# Single replacements in a nanobody against a cyanobacterial DUF2288 protein

The starting design was a 120-residue nanobody modelled against a DUF2288 domain-containing protein from an unclassified cyanobacterium. All structures and binding outcomes here were computed, not measured.

Target sequence: MSDLKTQLQEQIAEIDWKDLIPHAQRDVIIVVHDNLDLIEVANAIALNDTKTIENLISEQLIQKPNTEQLSQWNSQPTTQFQTVIVQPFVLIKNCQ

Starting nanobody: QVQLQESGGGLVQAGGSLRLSCAASGSNIIFYDMDWDRQAPGKQRELVATITYGGSTNYADSVKGRFTISRDNAKNTVYLQMNSLKPEDTAVYYCNAHFSLGDGTLLDYWGQGTQVTVSS

The predicted pose of the binder on its target:
Amino acid sequence: MSDLKTQLQEQIAEIDWKDLIPHAQRDVIIVVHDNLDLIEVANAIALNDTKTIENLISEQLIQKPNTEQLSQWNSQPTTQFQTVIVQPFVLIKNCQ
Amino acid sequence: QVQLQESGGGLVQAGGSLRLSCAASGSNIIFYDMDWDRQAPGKQRELVATITYGGSTNYADSVKGRFTISRDNAKNTVYLQMNSLKPEDTAVYYCNAHFSLGDGTLLDYWGQGTQVTVSS
């Protein structure tokens, strides 16, 4: 595992939505599809792999939070997400 | 990869109108916020108009009421309708597609620009 992926993996935490709200208010949250490896997505963003990022967006595998998601999570603020930070972005993936 | 091609520029008399087009290829613009910027010789590039992926628009004060940005997602194209043109509007106009969150940008694509010249 590369040094960057190792650093990202050490950063992963399970965070309640209530503690992510400040990031949502700053509009920096990226929602990662449940089937993807959060570290692989974070690594692509950290390395500015624009081809991978473009494909992820086009396939809707990463998205900005939509209004329905935000409303649902605000109503259940203990919903947990796997979380990693790639400044300035906060990547989240539903723990389910 | 998104590629952007501007068209519709040209020479027009003051008070006239032009419609710029920005045709996108390589990806669907429905995922992107789209901007028109302009740059006059010897000046810094300035934001003219933006239209979000959700359709919300914003304009620079200098063009508000005269310019209208729109998008046709089915044609993968963004437009800038420029009315009541002034010599001060003379610039190269650039189309920009971006995916941005807060102060950060994940993707940022620019066209080559189209010249607009407004004669007095």

Numbering is sequential along each chain, not by an antibody scheme. The binder's CDR3 lay across a largely hydrophobic target surface spanning strand residues I30 and F89 and helical residues I45, I53 and I57. CDR1 sat beside target S58 and Q60, while target E54 and K64 offered polar anchors. Each round was compared with the reference, the best design up to that point.

## Round 1: L106V

Checked in silico, L106V looked like a large downgrade. In CDR3, leucine had nestled among target I30, I45, I53 and F89; the variant could not be placed reliably. Valine, shorter and branched near the backbone, may fill this patch poorly.

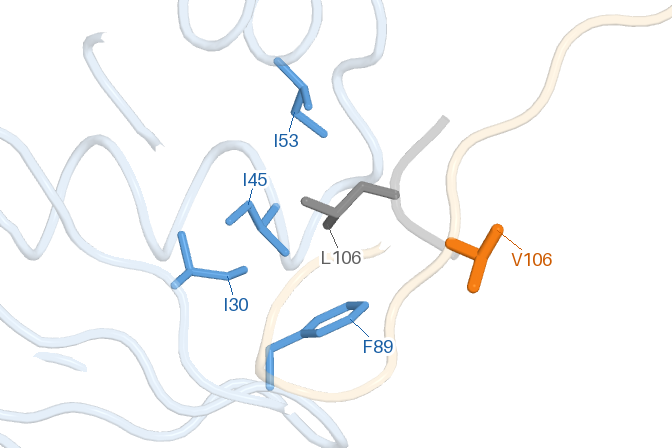
L106V overlaid on the earlier pose near target I30, I45, I53 and F89, with the old side chain gray, the new orange and target residues blue. Throughout, dashed lines are the polar contacts of just the one model drawn; the text follows the consensus of the predictions, so the two can differ.

## Round 2: L107H

With L107H, the binder was predicted to hold the target less firmly. Histidine kept this CDR3 position's contacts with target T50, I53 and E54 but lost I57, and binder L106 left target I30. Despite new contacts elsewhere, the polar ring may have unsettled neighbouring packing.

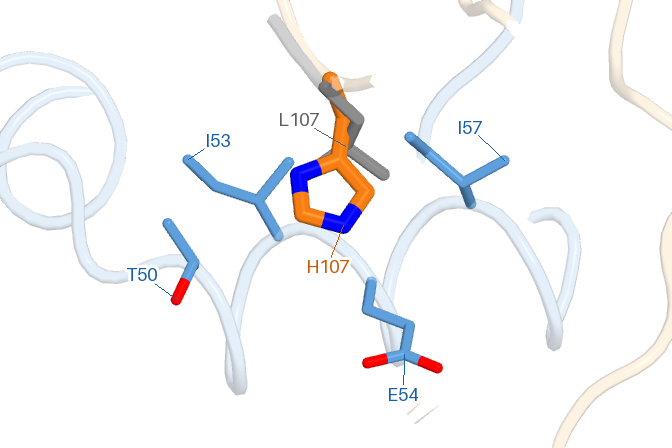
L107H with target T50, I53, E54 and I57.

## Round 3: Y53H

Carrying Y53H, the binder was essentially unchanged in predicted binding. This CDR2 tyrosine had no consistent target partner and histidine only grazed target K64, suggesting a peripheral position.

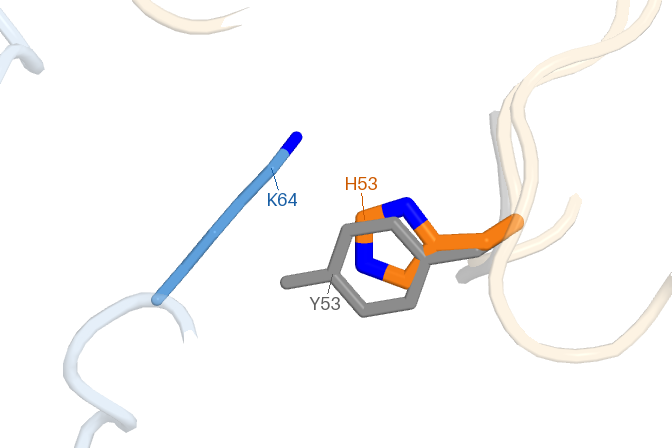
Y53H with target K64.

## Round 4: S27R

S27R strengthened predicted binding and was carried forward. In CDR1, serine's hydrogen bond to target S58 gave way to one from arginine to N55, and binder Y109 gained packing against target E54. A long, positively charged side chain plausibly suits this polar helix face with its exposed glutamate.

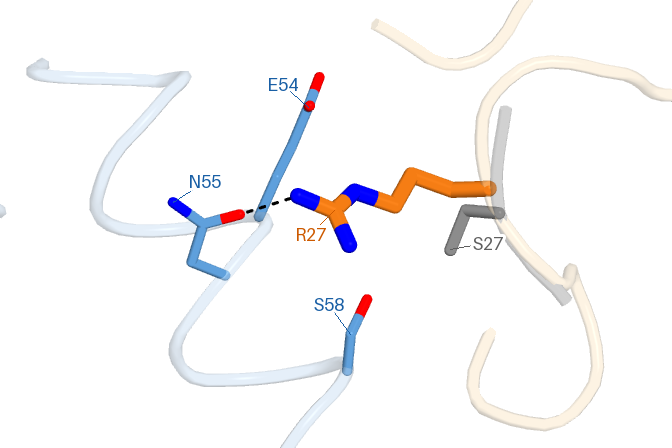
S27R with target E54, N55 and S58.

## Round 5: F31L

Versus the reference, now containing R27, F31L was predicted to be the weaker binder. The CDR1 phenylalanine had covered target I57, S58 and Q60, whereas leucine reached only I57. Binder Y109 also lost its packing against target E54. The site appeared to reward a broad ring.

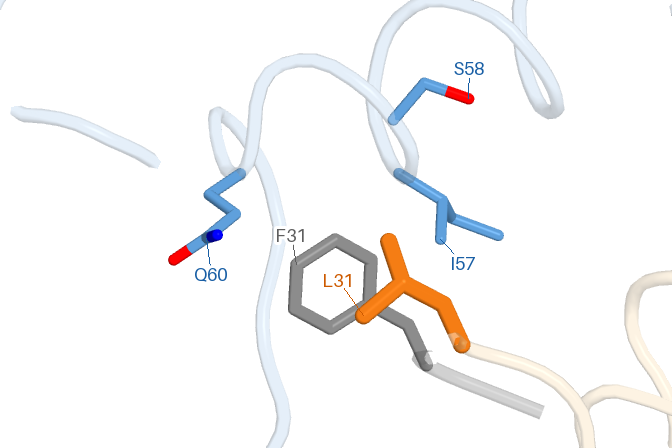
F31L with target I57, S58 and Q60.

## Round 6: L106V

Checked computationally on the R27 background, L106V again looked like a severe downgrade. Leucine had rested against target I45, I53 and F89, and valine once more left the binding mode uncertain. The CDR1 gain did not compensate.

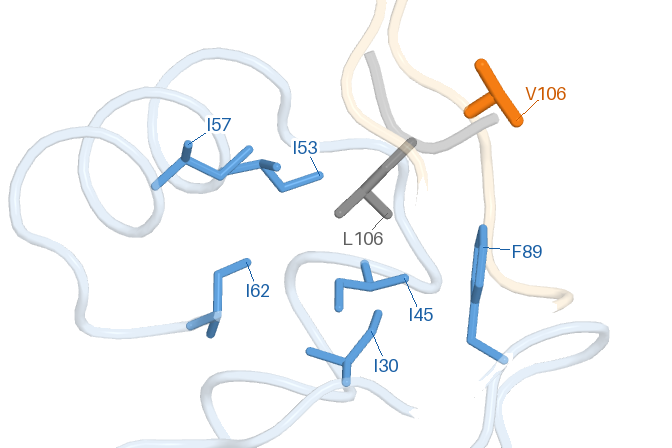
L106V overlaid on the earlier pose near target I30, I45, I53, I57, I62 and F89.

## Round 7: F31Y

With F31Y, the binder held the target more firmly in the models and became the reference. Tyrosine retained target I57 and Q60, though not S58, and binder R27 gained packing against target E54. A ring with a polar tip may suit this boundary between hydrophobic and polar surface, although no new hydrogen bond was seen.

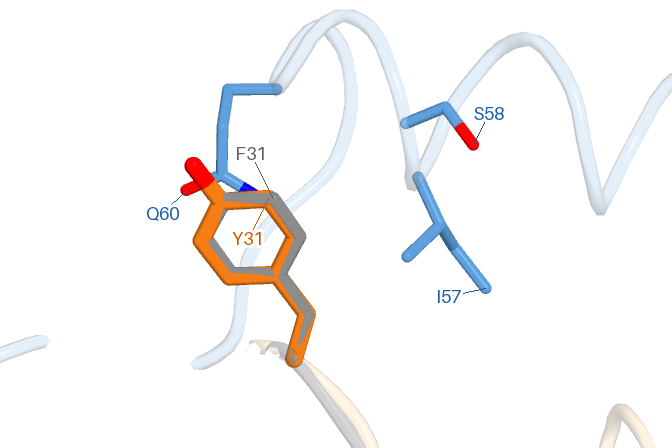
F31Y with target I57, S58 and Q60.

## Round 8: Y32Q

Carrying Y32Q, the binder was greatly impaired in predicted binding. The CDR1 tyrosine had only brushed target E54, as glutamine did I57. However, binder Q1 lost its backbone hydrogen bond to target E54, and binder L107 left target T50. Tyrosine may therefore brace the surrounding residues.

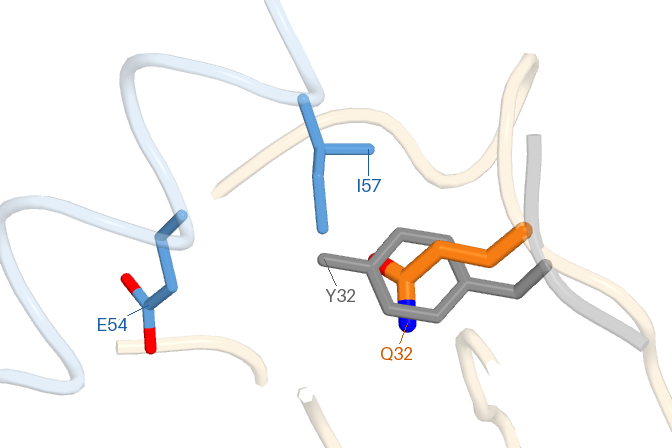
Y32Q with target E54 and I57.

## Round 9: D33F

D33F sharply weakened predicted binding. The CDR1 aspartate had formed a salt bridge with target K64, which the uncharged phenylalanine scarcely reached. Binder F99 also lost contact with that lysine, suggesting that the charge pair held it in place for packing.

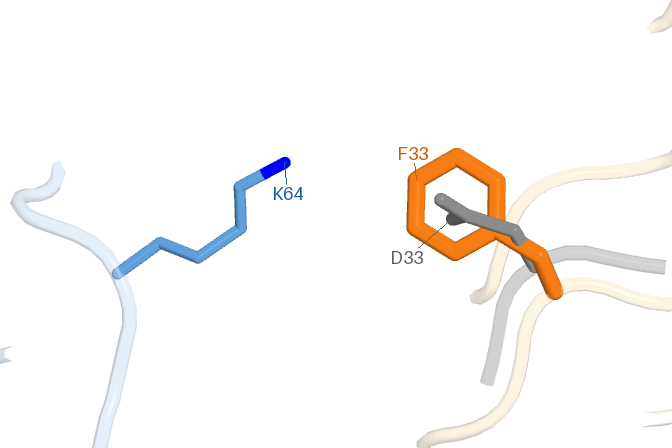
D33F with target K64.

## Round 10: F99D

Versus the reference, F99D was predicted to be a far weaker binder. The CDR3 phenylalanine had lain against target I57 and K64, and aspartate yielded no dependable placement. Even near a lysine, a small charged group apparently could not replace a hydrophobic ring.

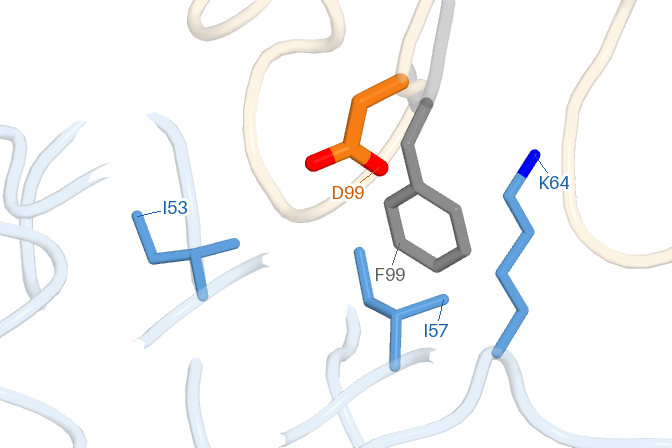
F99D overlaid on the earlier pose near target I53, I57 and K64.

## Round 11: G104S

Checked in silico, G104S looked neutral and was not kept. Serine made fuller contact with target P88 and F89 than the CDR3 glycine had, but binder L106 lost target I30. The gain and loss may have cancelled.

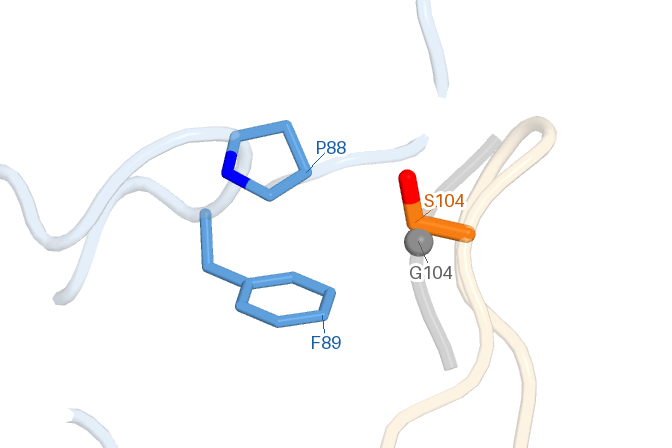
G104S with target P88 and F89.

## Round 12: F99P

With F99P, the binder was expected to grip the target far less firmly. No trustworthy arrangement replaced the one in which phenylalanine met target I57 and K64. Proline, like aspartate, removes the aromatic surface, and may also distort CDR3.

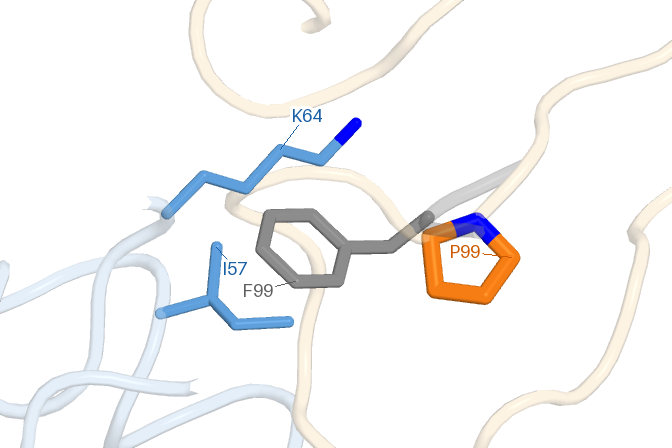
F99P overlaid on the earlier pose near target I57 and K64.

## Round 13: S100A

Carrying S100A, the binder was severely impaired in predicted binding. The backbone hydrogen bond from this CDR3 position to target K64 persisted, so the contacts did not explain the loss. The serine hydroxyl might support the loop's own shape.

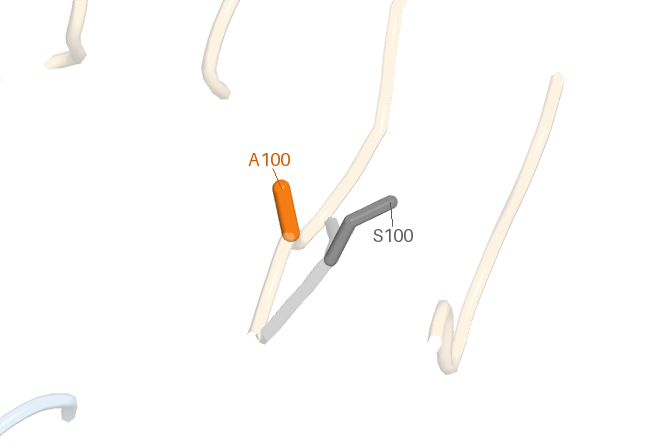
S100A, with no target residue close enough to be drawn.

## Round 14: L101T

L101T weakened modelled binding. Threonine kept this CDR3 position's contacts with target V28, I30 and F89 but lost K64, and binder Y109 stopped packing against target E54. Contacts gained elsewhere did not compensate, perhaps because a shorter, more polar residue covers this hydrophobic surface less well.

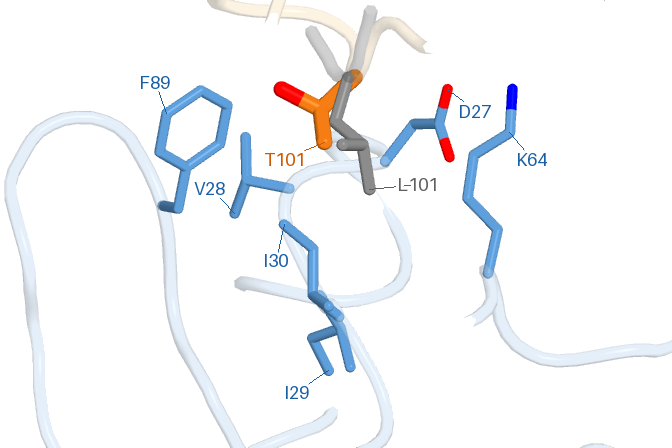
L101T with target D27, V28, I29, I30, K64 and F89.

## Round 15: Y32F

Versus the reference, Y32F was predicted to be the weaker binder. Removing the hydroxyl ended the faint contact with target E54, and binder Y31 lost target I57. The penalty was milder than with glutamine, suggesting that both ring and hydroxyl contribute.

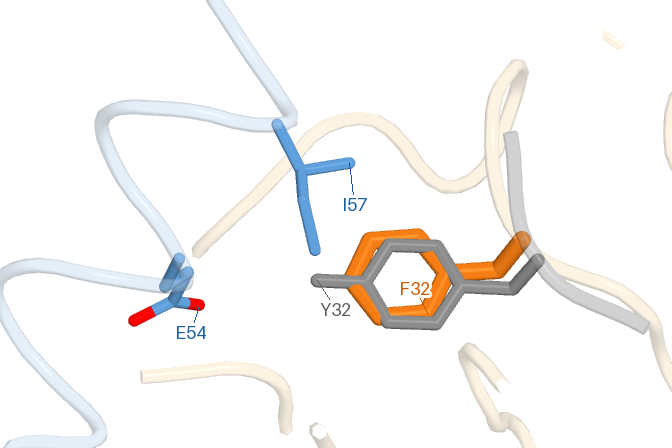
Y32F with target E54 and I57.

## Round 16: L107A

Checked computationally, L107A looked about even and was not adopted. Leucine's packing against target T50, I53, E54 and I57 dwindled to a slight touch on I57. Meanwhile binder V2 met target E54, and binder R27 moved its salt bridge from target E54 to E59. These shifts may have compensated; they also suggest that histidine's earlier penalty arose from poor fit more than from lost leucine contacts.

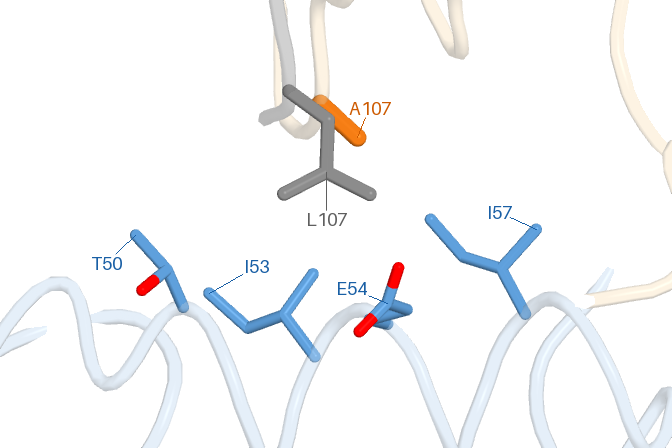
L107A with target T50, I53, E54 and I57.

## Round 17: Y31I

With Y31I, the binder held the target much less firmly in the models. Like leucine, isoleucine kept target I57 but missed Q60, and binder Y109 lost packing against target E54. Hydrophobicity without a ring's reach again seemed insufficient.

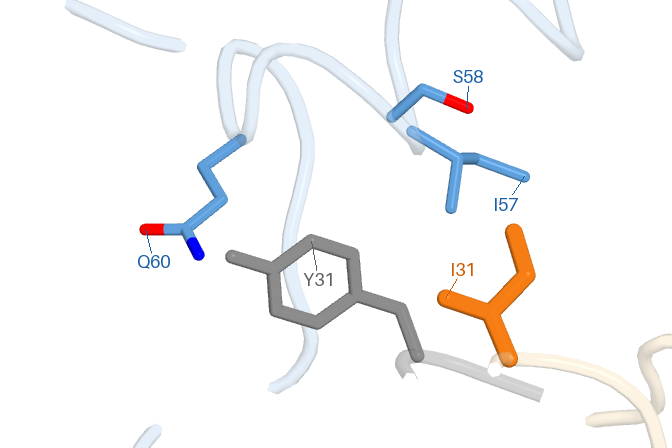
Y31I with target I57, S58 and Q60.

## Round 18: F99Y

Carrying F99Y, the binder was improved in predicted binding and became the reference. Tyrosine met target I57 and K64 just as phenylalanine had, so the contacts did not account for the gain. It preserved the ring that aspartate and proline lacked, and its hydroxyl may suit the polar surroundings of the lysine.

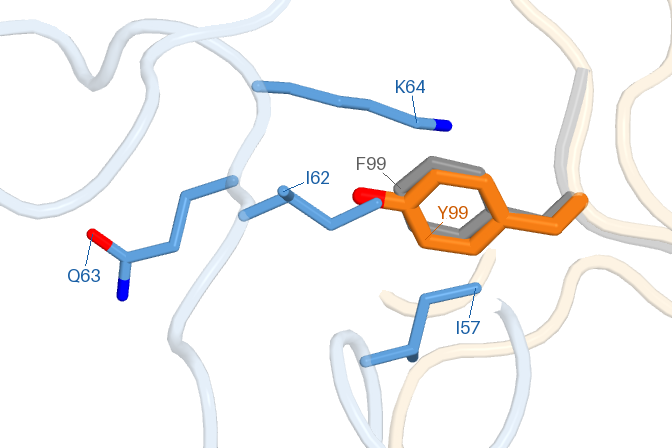
F99Y with target I57, I62, Q63 and K64.

## The resulting design

The best design carried S27R+F31Y+F99Y. It was predicted to bind far better than the start, with a confidently modelled interface in which binder R27 formed a salt bridge with target E54 and hydrogen bonds to N55 and S58.

Final nanobody: QVQLQESGGGLVQAGGSLRLSCAASGRNIIYYDMDWDRQAPGKQRELVATITYGGSTNYADSVKGRFTISRDNAKNTVYLQMNSLKPEDTAVYYCNAHYSLGDGTLLDYWGQGTQVTVSS

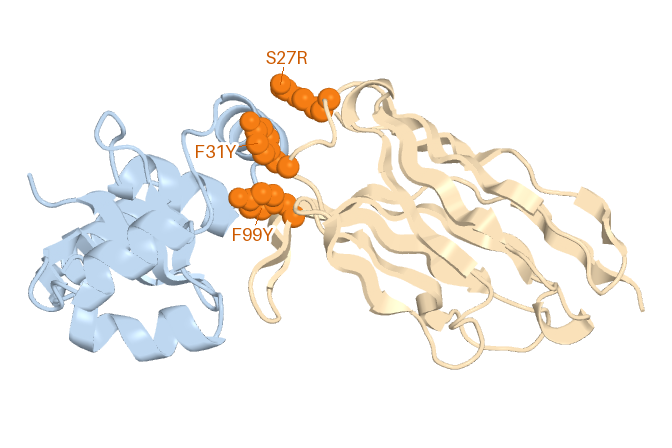
The final complex, with the target pale blue, the binder pale orange and side chains that differ from the start as orange spheres.

## What the target wants from a binder

The predictions favored leucines at binder positions 101 and 106 to cover the hydrophobic surface around target I30 and F89. They also favored aromatic rings, best of all tyrosine, at binder 31 and 99 against target I57. Around these, the preferred polar partners were aspartate at binder 33 for target K64 and arginine at binder 27 for the helix bearing target E54 and N55. Binder Y32 and S100 were worth retaining despite little side-chain contact with the target.

The models argued against shortening either of those leucines, removing either ring, giving up the charge at binder 33, or placing histidine at binder 107. Binder H53, S104 and A107 were each tolerated without predicted benefit.